Mutating a nanobody against an HSF-type DNA-binding domain

The target was an HSF-type DNA-binding domain-containing protein from Brassicaceae, possibly represented here by just one domain. Its site was largely helical, with some loops, and mixed hydrophobic and charged side chains.

Target sequence: MLQFNSDLYGVLEDPSLESIISWSKSNKSFVIWDPKELIDRGILAQYCYQDLPMLFRFLRLHGFTKVKGSRHLEFGHKKYFARGHPELMEKLQLEVAEKIKKKA

Starting nanobody sequence: DVQLVESGGGLVHPGGSLRLSCAASGRTESIYNMGWFRQAPGKDREFVAAIFWDDGATYYADSVQGRFTISRDNDKNSVYLQMNSLKPEDTAVYYCAARVLVVLGGYPLYADYWGRGTQVTVSS

The predicted pose of the binder on its target:
Amino acid sequence: MLQFNSDLYGVLEDPSLESIISWSKSNKSFVIWDPKELIDRGILAQYCYQDLPMLFRFLRLHGFTKVKGSRHLEFGHKKYFARGHPELMEKLQLEVAEKIKKKA
Amino acid sequence: DVQLVESGGGLVHPGGSLRLSCAASGRTESIYNMGWFRQAPGKDREFVAAIFWDDGATYYADSVQGRFTISRDNDKNSVYLQMNSLKPEDTAVYYCAARVLVVLGGYPLYADYWGRGTQVTVSS
């Protein structure tokens, strides 16, 4: 079972969180609209210990990078992340698994 | 499994210093990061500091930035928390934590391990 990717996807699909974190208009990235509220409400806290820099590090481990040229705190993945395509999560986790194996 | 044993807690006056130690044993080769959390009576456990195994990067809660320093000893799989300029609000049980990243069946898995805690009391 996917951990982070599944939880991230679930958070992005939750309309009650839309003002804090949501899919971008492109549907291939997401935006953190309110980083303070994200941390204060403990959204994804199990991955980042309620520390925003650690969340960014964890995103980087999973292949997410800040979208160049965006005016927003916006993150995307080169290949395996799009709204309406949860099947891509398996490929994303395989990429992460290879990255973890190389560090071992 | 990873087992974590904390030490170094105690009673100290405001402005004083303590050094906490945490020794990791067991399957330590898959450790991604280690760190410290604390819990004061009647409050939620909160993050204090972390250090990452791959690049040695450190992260601190705002409330301890500039006063606490986390470090590690590669040879002993130990992490240390040097706590300077201690304040009464630093009083808490301090827990060592380790995050392990492994791959099982092609899937990345994340597991957290916790020590039993060591008491730090800062009192006049």
């Amino acid at each position: 079972m996917l951990q982070f990717n599944s939880d991230l996807y679930g958070v992005l699909e939750d309309p009650s969180l839309e003002s804090i974190i949501s899919w971008s208009k492109s549907n291939k990235s997401f935006v953190i609209w309110d980083p303070k509220e994200l941390i204060d409400r403990g959204i994804l806290a199990q991955y980042c210990y309620q520390d925003l820099p650690m969340l960014f590090r964890f995103l980087r481990l999973h292949g997410f990078t800040k979208v160049k040229g965006s005016r927003h705190l916006e993150f995307g993945h080169k290949k395996y992340f799009a709204r309406g395509h949860p099947e891509l999560m398996e490929k994303l986790q395989l990429e992460v698994a290879e990255k973890i194996k190389k560090k071992a | 499994d990873v087992q974590l044993v904390e030490s170094g807690g105690g009673l100290v006056h405001p402005g004083g210093s303590l050094r906490l130690s945490c020794a990791a044993s067991g399957r330590t080769e898959s450790i991604y990061n280690m760190g410290w959390f604390r819990q004061a009576p009647g409050k939620d456990r909160e993050f204090v500091a972390a250090i990452f195994w791959d690049d040695g990067a450190t992260y601190y809660a705002d409330s301890v930035q500039g006063r606490f320093t986390i470090s590690r000893d590669n040879d002993k799989n130990s992490v240390y928390l040097q706590m300077n300029s201690l304040k009464p609000e630093d009083t808490a049980v301090y827990y060592c934590a380790a995050r392990v990243l492994v791959v099982l069946g092609g899937y990345p898995l994340y597991a957290d391990y916790w020590g039993r805690g060591t008491q730090v009391t800062v009192s006049s």

All structures and binding outcomes here were computed, not measured. Numbering ran sequentially along each chain, not by an antibody scheme, and every mutation was in the binder.

At the start, the binder's CDR2 faced target Met54 and Arg57, its CDR1 met target Phe58 and Leu61, and its CDR3 reached from target Tyr49 to Ile100. This design was the first running best, and each mutant was made from the running best of the moment.

The first mutant combined D55E and R99I, and predicted affinity worsened sharply. Binder Asp55 had formed a salt bridge with target Arg57, while binder Arg99 had hydrogen-bonded to the backbone of target Gln46 and Tyr47. The mutant could not be placed reliably. Glutamate kept the charge, but an isoleucine side chain cannot donate hydrogen bonds, making that a plausible cost.

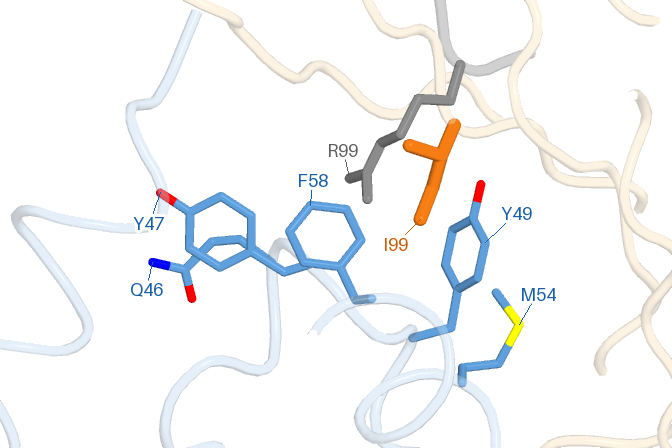
R99I beside target Gln46, Tyr47 and Tyr49, with the old side chain gray, the new one orange and target residues blue. Throughout, dashed lines are the polar contacts of just the one model drawn; a bond that most other predictions lack is treated as absent in the text.

The F52V and R99G mutant was predicted to be strongly affinity-lowering. Binder Phe52 had rested against target Met54 and Arg57. Valine offered less surface, and glycine removed the side chain that had reached the target backbone. No dependable complex emerged to separate these effects.

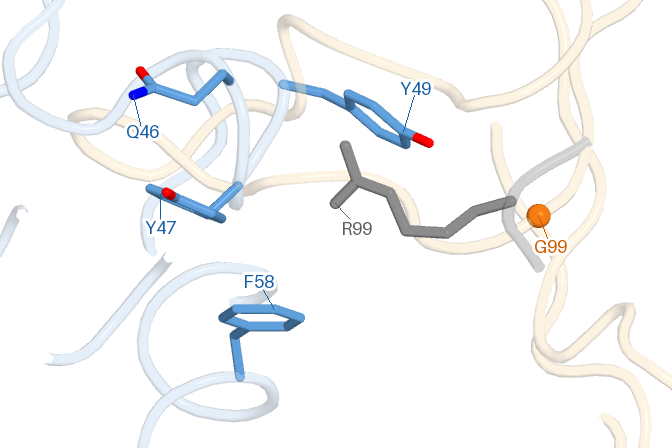
R99G laid onto the earlier pose, near target Gln46, Tyr47 and Tyr49.

For D54Q with A97I, the prediction was an improvement over the running best. Binder Gln54 gave up aspartate's salt bridges with target Arg57 and Lys103, merely lying against the lysine. Binder Ile97, however, reached target Tyr49, which alanine had not consistently done. Added hydrophobic contact with that ring may have outweighed the lost charge pairing. Both mutations were carried forward.

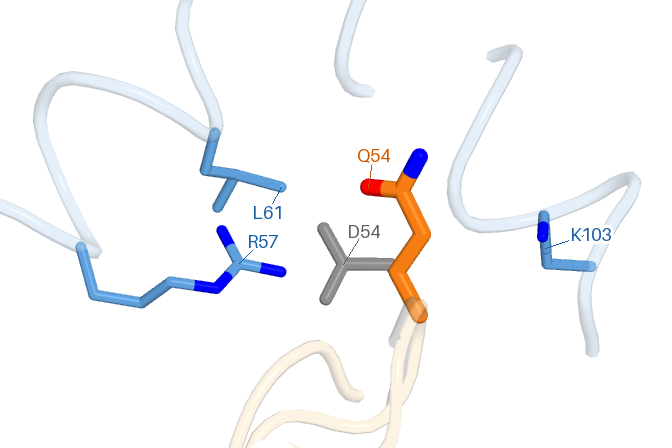
D54Q near target Arg57, Leu61 and Lys103, with the old binder laid onto the new pose.

Carrying V102E and L109W, the binder formed a weaker predicted interaction than the running best. Binder Val102 had touched target Met1, whereas glutamate only grazed target Ile100. Binder Trp109 kept leucine's contact with target Met1 but not Gln3, and the nanobody shifted. A charge may have been ill suited to these nonpolar neighbours.

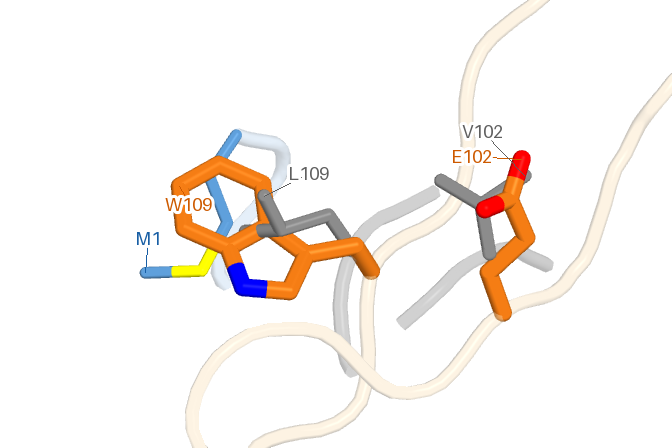
L109W and V102E near target Met1, with the old binder laid onto the new pose.

Against the running best, the Y107H and L109W mutant was predicted to bind tighter. Binder His107 added a hydrogen bond to target Glu90, which tyrosine had only leaned against. This time binder Trp109 covered target Met1, Leu2 and Gln3. A donor facing a carboxylate and a broad ring over the N-terminus were both plausible gains, though tryptophan's effect seemed to depend on its accompanying mutation. Both were kept.

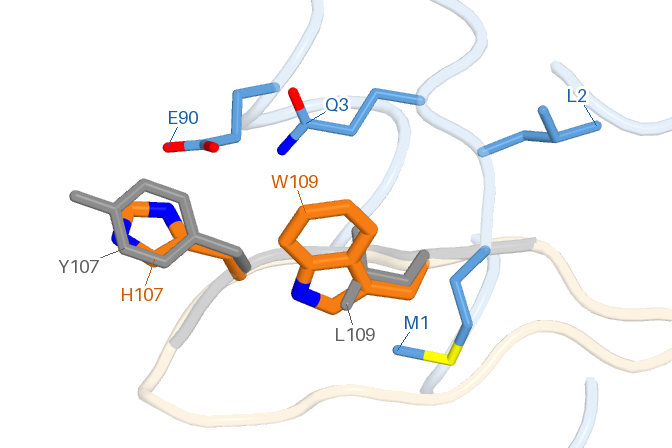
L109W and Y107H with target Met1, Leu2, Gln3 and Glu90.

With E29P and Y32K, predicted affinity fell steeply. Binder Glu29 had been peripheral, but binder Tyr32 had nestled against target Phe58, Leu61 and Ile100. The mutant's placement was uncertain. Lysine probably suited that hydrophobic patch poorly, and proline might also have distorted CDR1.

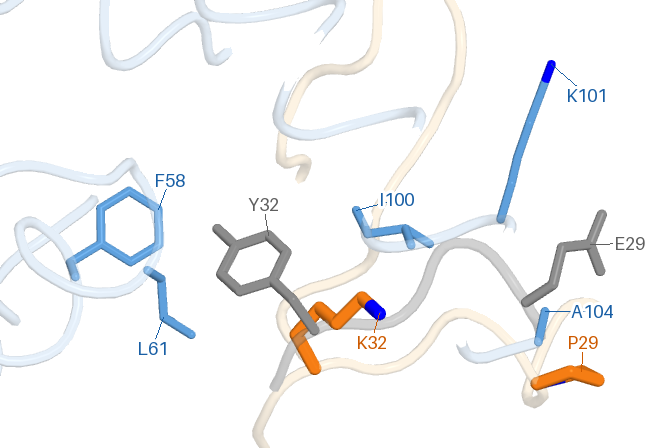
Y32K and E29P near target Phe58, Leu61, Ile100, Lys101 and Ala104.

The Q54D and L104Y mutant was computed to be affinity-lowering. Binder Asp54 regained its salt bridges with target Arg57 and Lys103, but binder Tyr104 lost leucine's contact with target Met1. Binder Tyr32 and Phe52 also withdrew from target Phe58. The restored charge pairs apparently did not make up for the lost packing.

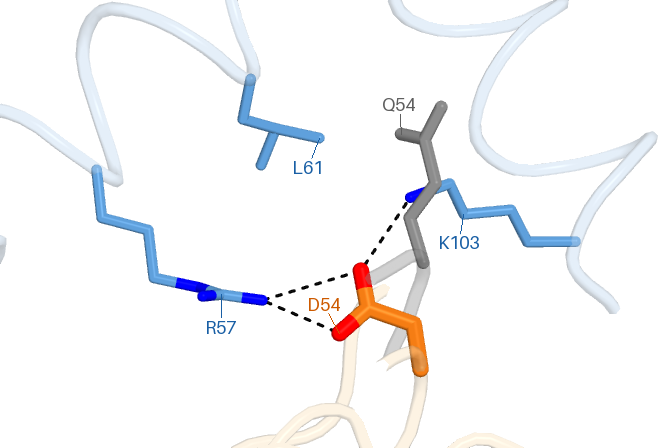
Q54D with target Arg57, Leu61 and Lys103.

For I31L with Y32V, the prediction was a large decline from the running best. Binder position 31 only brushed target Ile100 either way. Binder Val32 lost target Phe58 and scarcely reached Leu61 and Ile100, while binder Tyr110 lost contacts too. Hydrophobicity alone seemed insufficient at position 32 without the ring's reach.

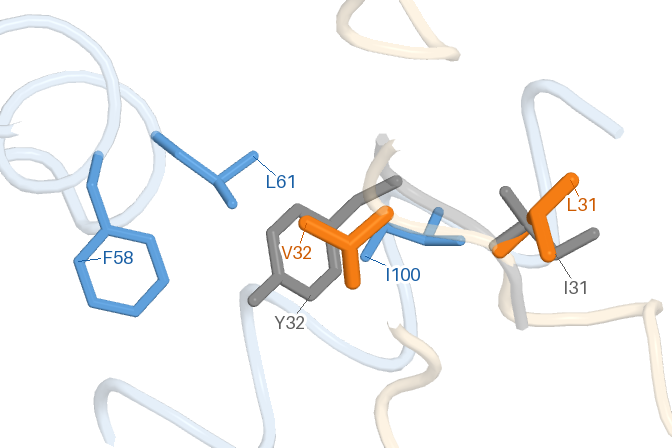
Y32V and I31L facing target Phe58, Leu61 and Ile100.

Carrying D55Q and D112Y, the binder formed a far weaker modelled interaction. Glutamine removed the charge that binder Asp55 had paired with target Arg57, while binder Asp112 had made no consistent contact. The lost salt bridge was a possible cause, but the complex was too uncertain to tell.

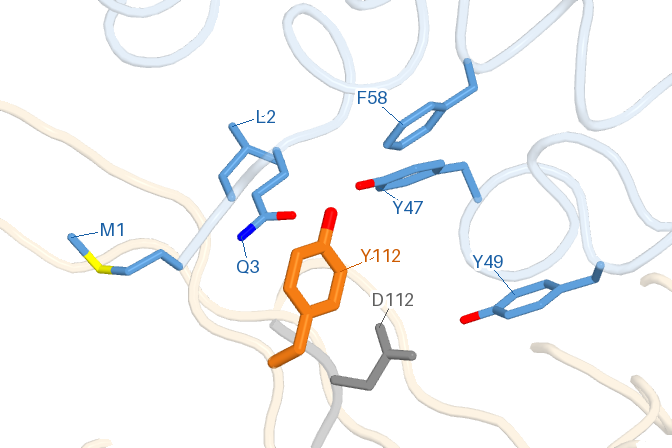
D112Y with target Met1, Leu2, Gln3, Tyr47, Tyr49 and Phe58.

Compared with the running best, the P108F and D112W mutant was expected to bind more weakly. Binder Phe108 lost proline's contact with target Glu90 but formed backbone hydrogen bonds with target Met1 and Gln3, and binder Trp112 reached target Gln46 and Tyr49. Meanwhile binder Ile97 left target Tyr49, and binder Arg99 left target Tyr47. The bulky newcomers may have displaced more useful contacts than they made.

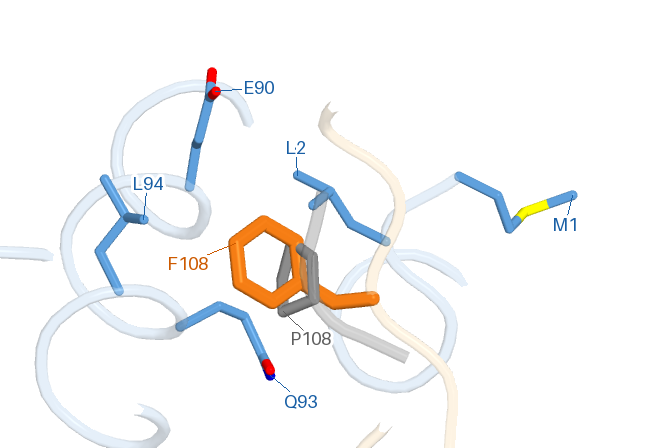
P108F among target Met1, Leu2, Glu90, Gln93 and Leu94.

Next came A57Q with W109Q, and predicted affinity worsened. Binder Gln57, like alanine, stayed at the fringe of target Arg57. Binder Gln109 retained target Met1 but lost Leu2 and Gln3, suggesting that a smaller, polar side chain covered the N-terminus less well.

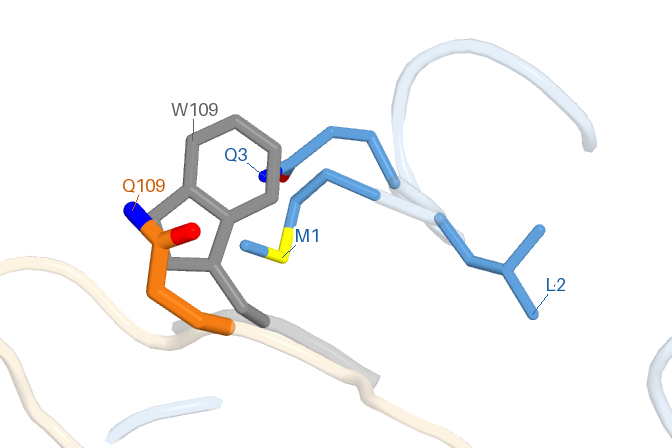
W109Q beside target Met1, Leu2 and Gln3.

The Q54D and R99K mutant was predicted to be affinity-enhancing. Binder Asp54 restored a salt bridge with target Arg57. Binder Lys99 let go of target Tyr47 but kept the hydrogen bond to the Gln46 backbone and the contact with Tyr49, a ring that binder Asn33 now also lay against. Lysine seemingly preserved what mattered about arginine, although Q54D had earlier been part of a decline and neither mutation could be credited alone. This became the running best.

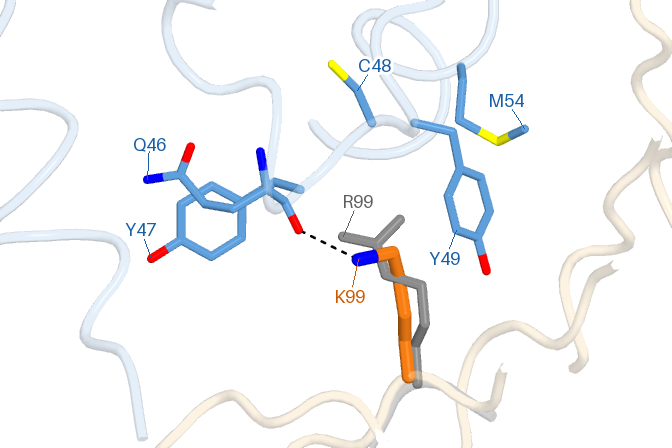
R99K with target Gln46, Tyr47, Cys48, Tyr49 and Met54.

For G35M with K99I, the prediction was a steep decline. Binder Met35 and Ile99 both touched target Tyr49, but lysine's hydrogen bond to the target Gln46 backbone vanished, binder Asn33 lost the tyrosine, and the nanobody moved. Crowding by methionine and the missing donor could both have contributed.

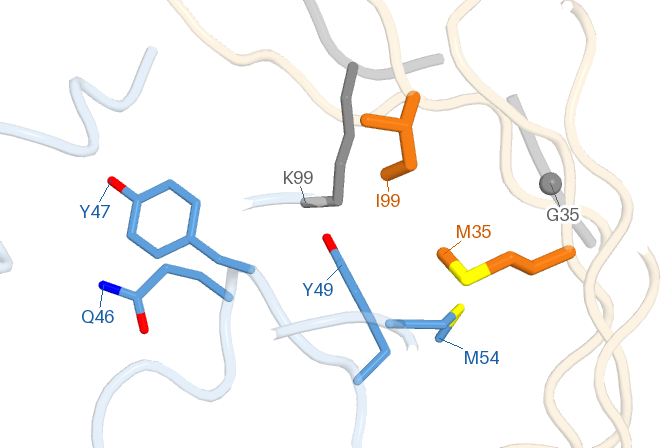
K99I and G35M near target Gln46, Tyr47, Tyr49 and Met54.

Carrying D54P and W109D, the binder formed a weaker predicted interaction than the running best. Binder Pro54 could not keep the salt bridge with target Arg57, and binder Asp109 held target Met1 but lost Gln3. Either the missing charge pair or the missing ring could have been responsible.

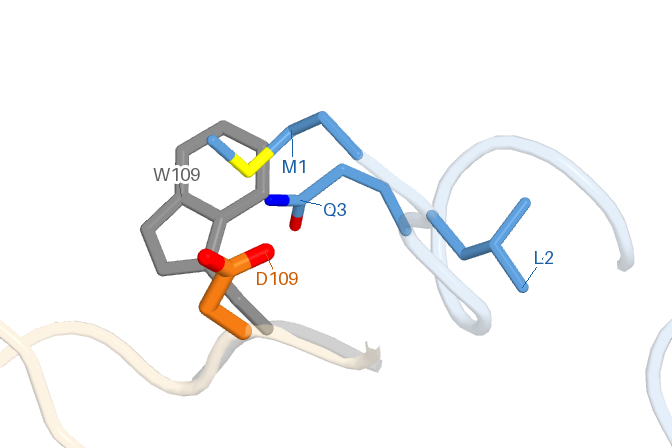
W109D beside target Met1, Leu2 and Gln3.

Against the running best, the Y59T and Y110P mutant was predicted to bind far more weakly. Binder Tyr110 had sat among target Leu2, Phe4, Tyr47, Phe58, His62 and Gln93, hydrogen-bonding to His62 and, through its backbone, to Leu2. Proline, with no aromatic ring or backbone NH, kept only target Tyr47. Binder Thr59 gained a hydrogen bond to target Asp51 but lost Pro53 and Arg57, and the nanobody settled differently.

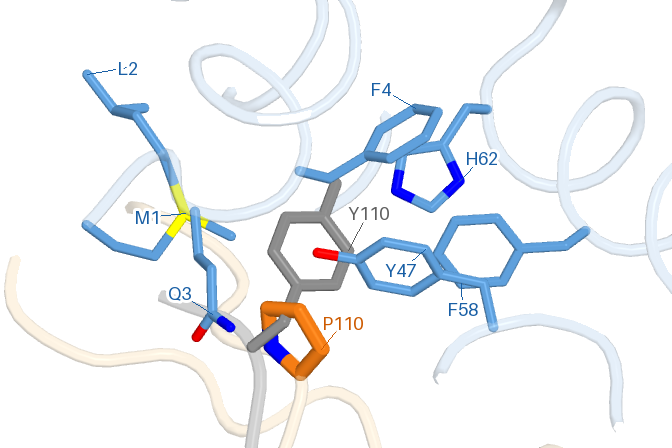
Y110P among target Leu2, Phe4, Tyr47, Phe58 and His62.

With P108R and Y110H, predicted affinity dropped sharply, and no trustworthy binding arrangement was found. Binder Pro108 had fitted against target Glu90, Gln93 and Leu94. Arginine may have loosened that part of the loop, while histidine was perhaps too short and polar to replace binder Tyr110.

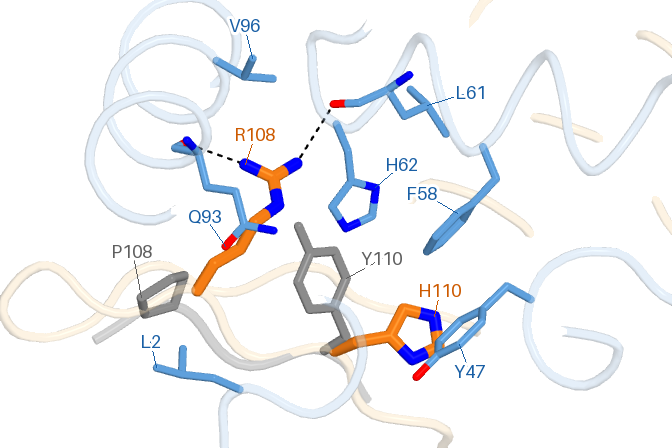
Y110H and P108R near target Leu2, Tyr47, Phe58, His62, Gln93 and Val96.

The N33M and Y110P mutant was computed to be strongly affinity-lowering. Binder Met33 still touched target Tyr49 but lacked asparagine's hydrogen bond to it. Binder Pro110 only skimmed target Leu2 and Gln3. A second large decline involving this proline pointed to the vacated pocket as a likely cause.

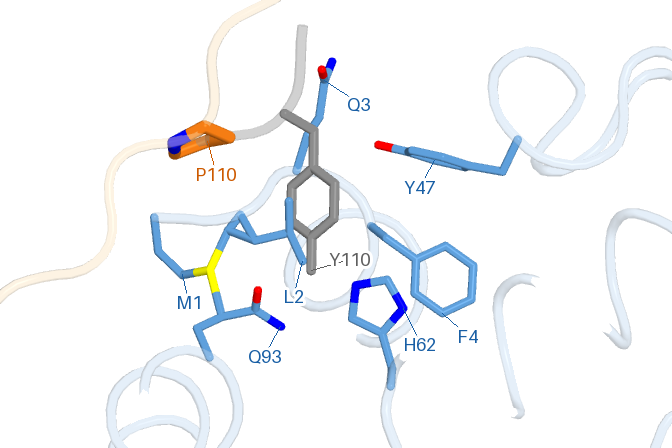
Y110P with target Leu2, Gln3, Phe4, Tyr47 and His62.

For V102I with L104S, the prediction showed no real departure from the running best. Binder Val102 had grazed target Met1 and binder Leu104 had rested on it, while neither replacement made a lasting contact. These contacts therefore seemed dispensable, and the running best was retained.

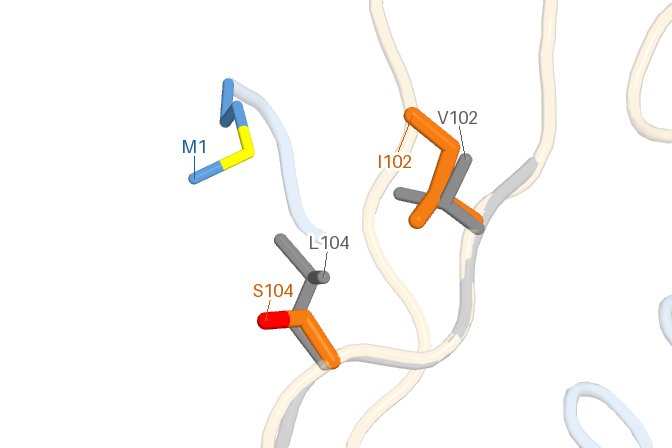
V102I and L104S near target Met1.

Carrying I97A and Y110F, the binder formed a much weaker predicted interaction. Binder Ala97 no longer reached target Tyr49. Binder Phe110 kept only target Phe58 and His62, and lost the hydrogen bonds to His62 and Leu2. The tyrosine hydroxyl may have helped seat the ring, although its removal was not tested apart from I97A.

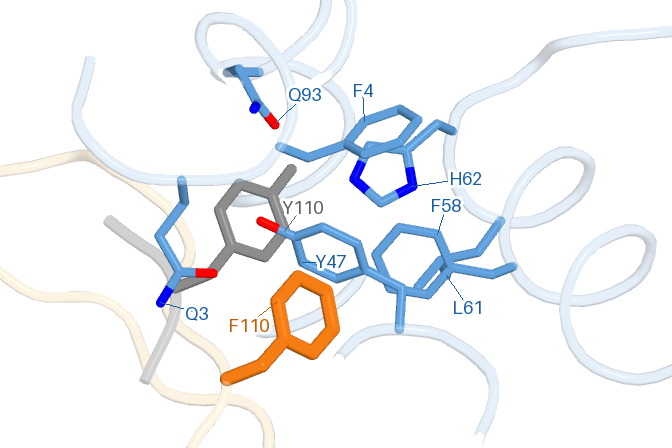
Y110F among target Phe4, Tyr47, Phe58, His62 and Gln93.

The best design overall was the one reached with Q54D and R99K. It differed from the start by A97I, R99K, Y107H and L109W, with binder Asp54 restored. Its interface was modelled with confidence, and its predicted binding was far stronger than that of the start.

Final nanobody sequence: DVQLVESGGGLVHPGGSLRLSCAASGRTESIYNMGWFRQAPGKDREFVAAIFWDDGATYYADSVQGRFTISRDNDKNSVYLQMNSLKPEDTAVYYCIAKVLVVLGGHPWYADYWGRGTQVTVSS

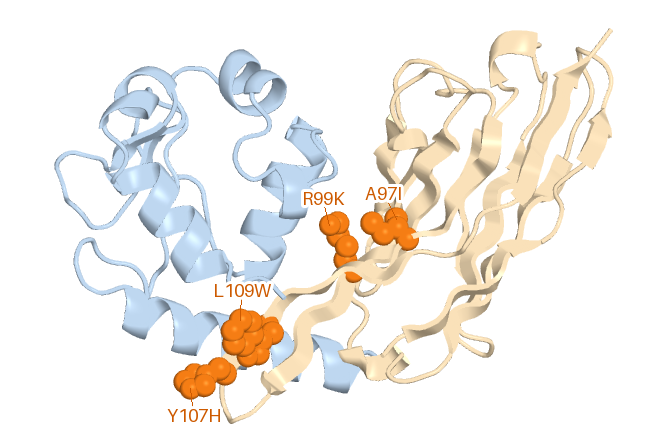
The final complex, with the target pale blue, the binder pale orange and side chains that differ from the start as orange spheres.

Mutations came in pairs, so preferences at single positions remained inferences. The predictions favored tyrosine at binder position 110, filling the pocket by target Phe58 and His62, and at position 32, covering target Phe58, Leu61 and Ile100. Around target Tyr49, they favored hydrophobic Ile97, hydrogen-bonding Asn33 and a long, positive donor at binder position 99 that reached the target Gln46 backbone.

Near target Met54 and Arg57, the predictions favored aromatic binder residues Phe52 and Tyr59 and acidic Asp55, while the value of binder Asp54 depended on context. They also favored binder His107 and Pro108 against target Glu90, and a broad ring at binder position 109 over the target's N-terminus. They disfavored shrinking the interface tyrosines, placing charge against hydrophobic patches, removing the donor at position 99 and adding bulk that displaced established contacts.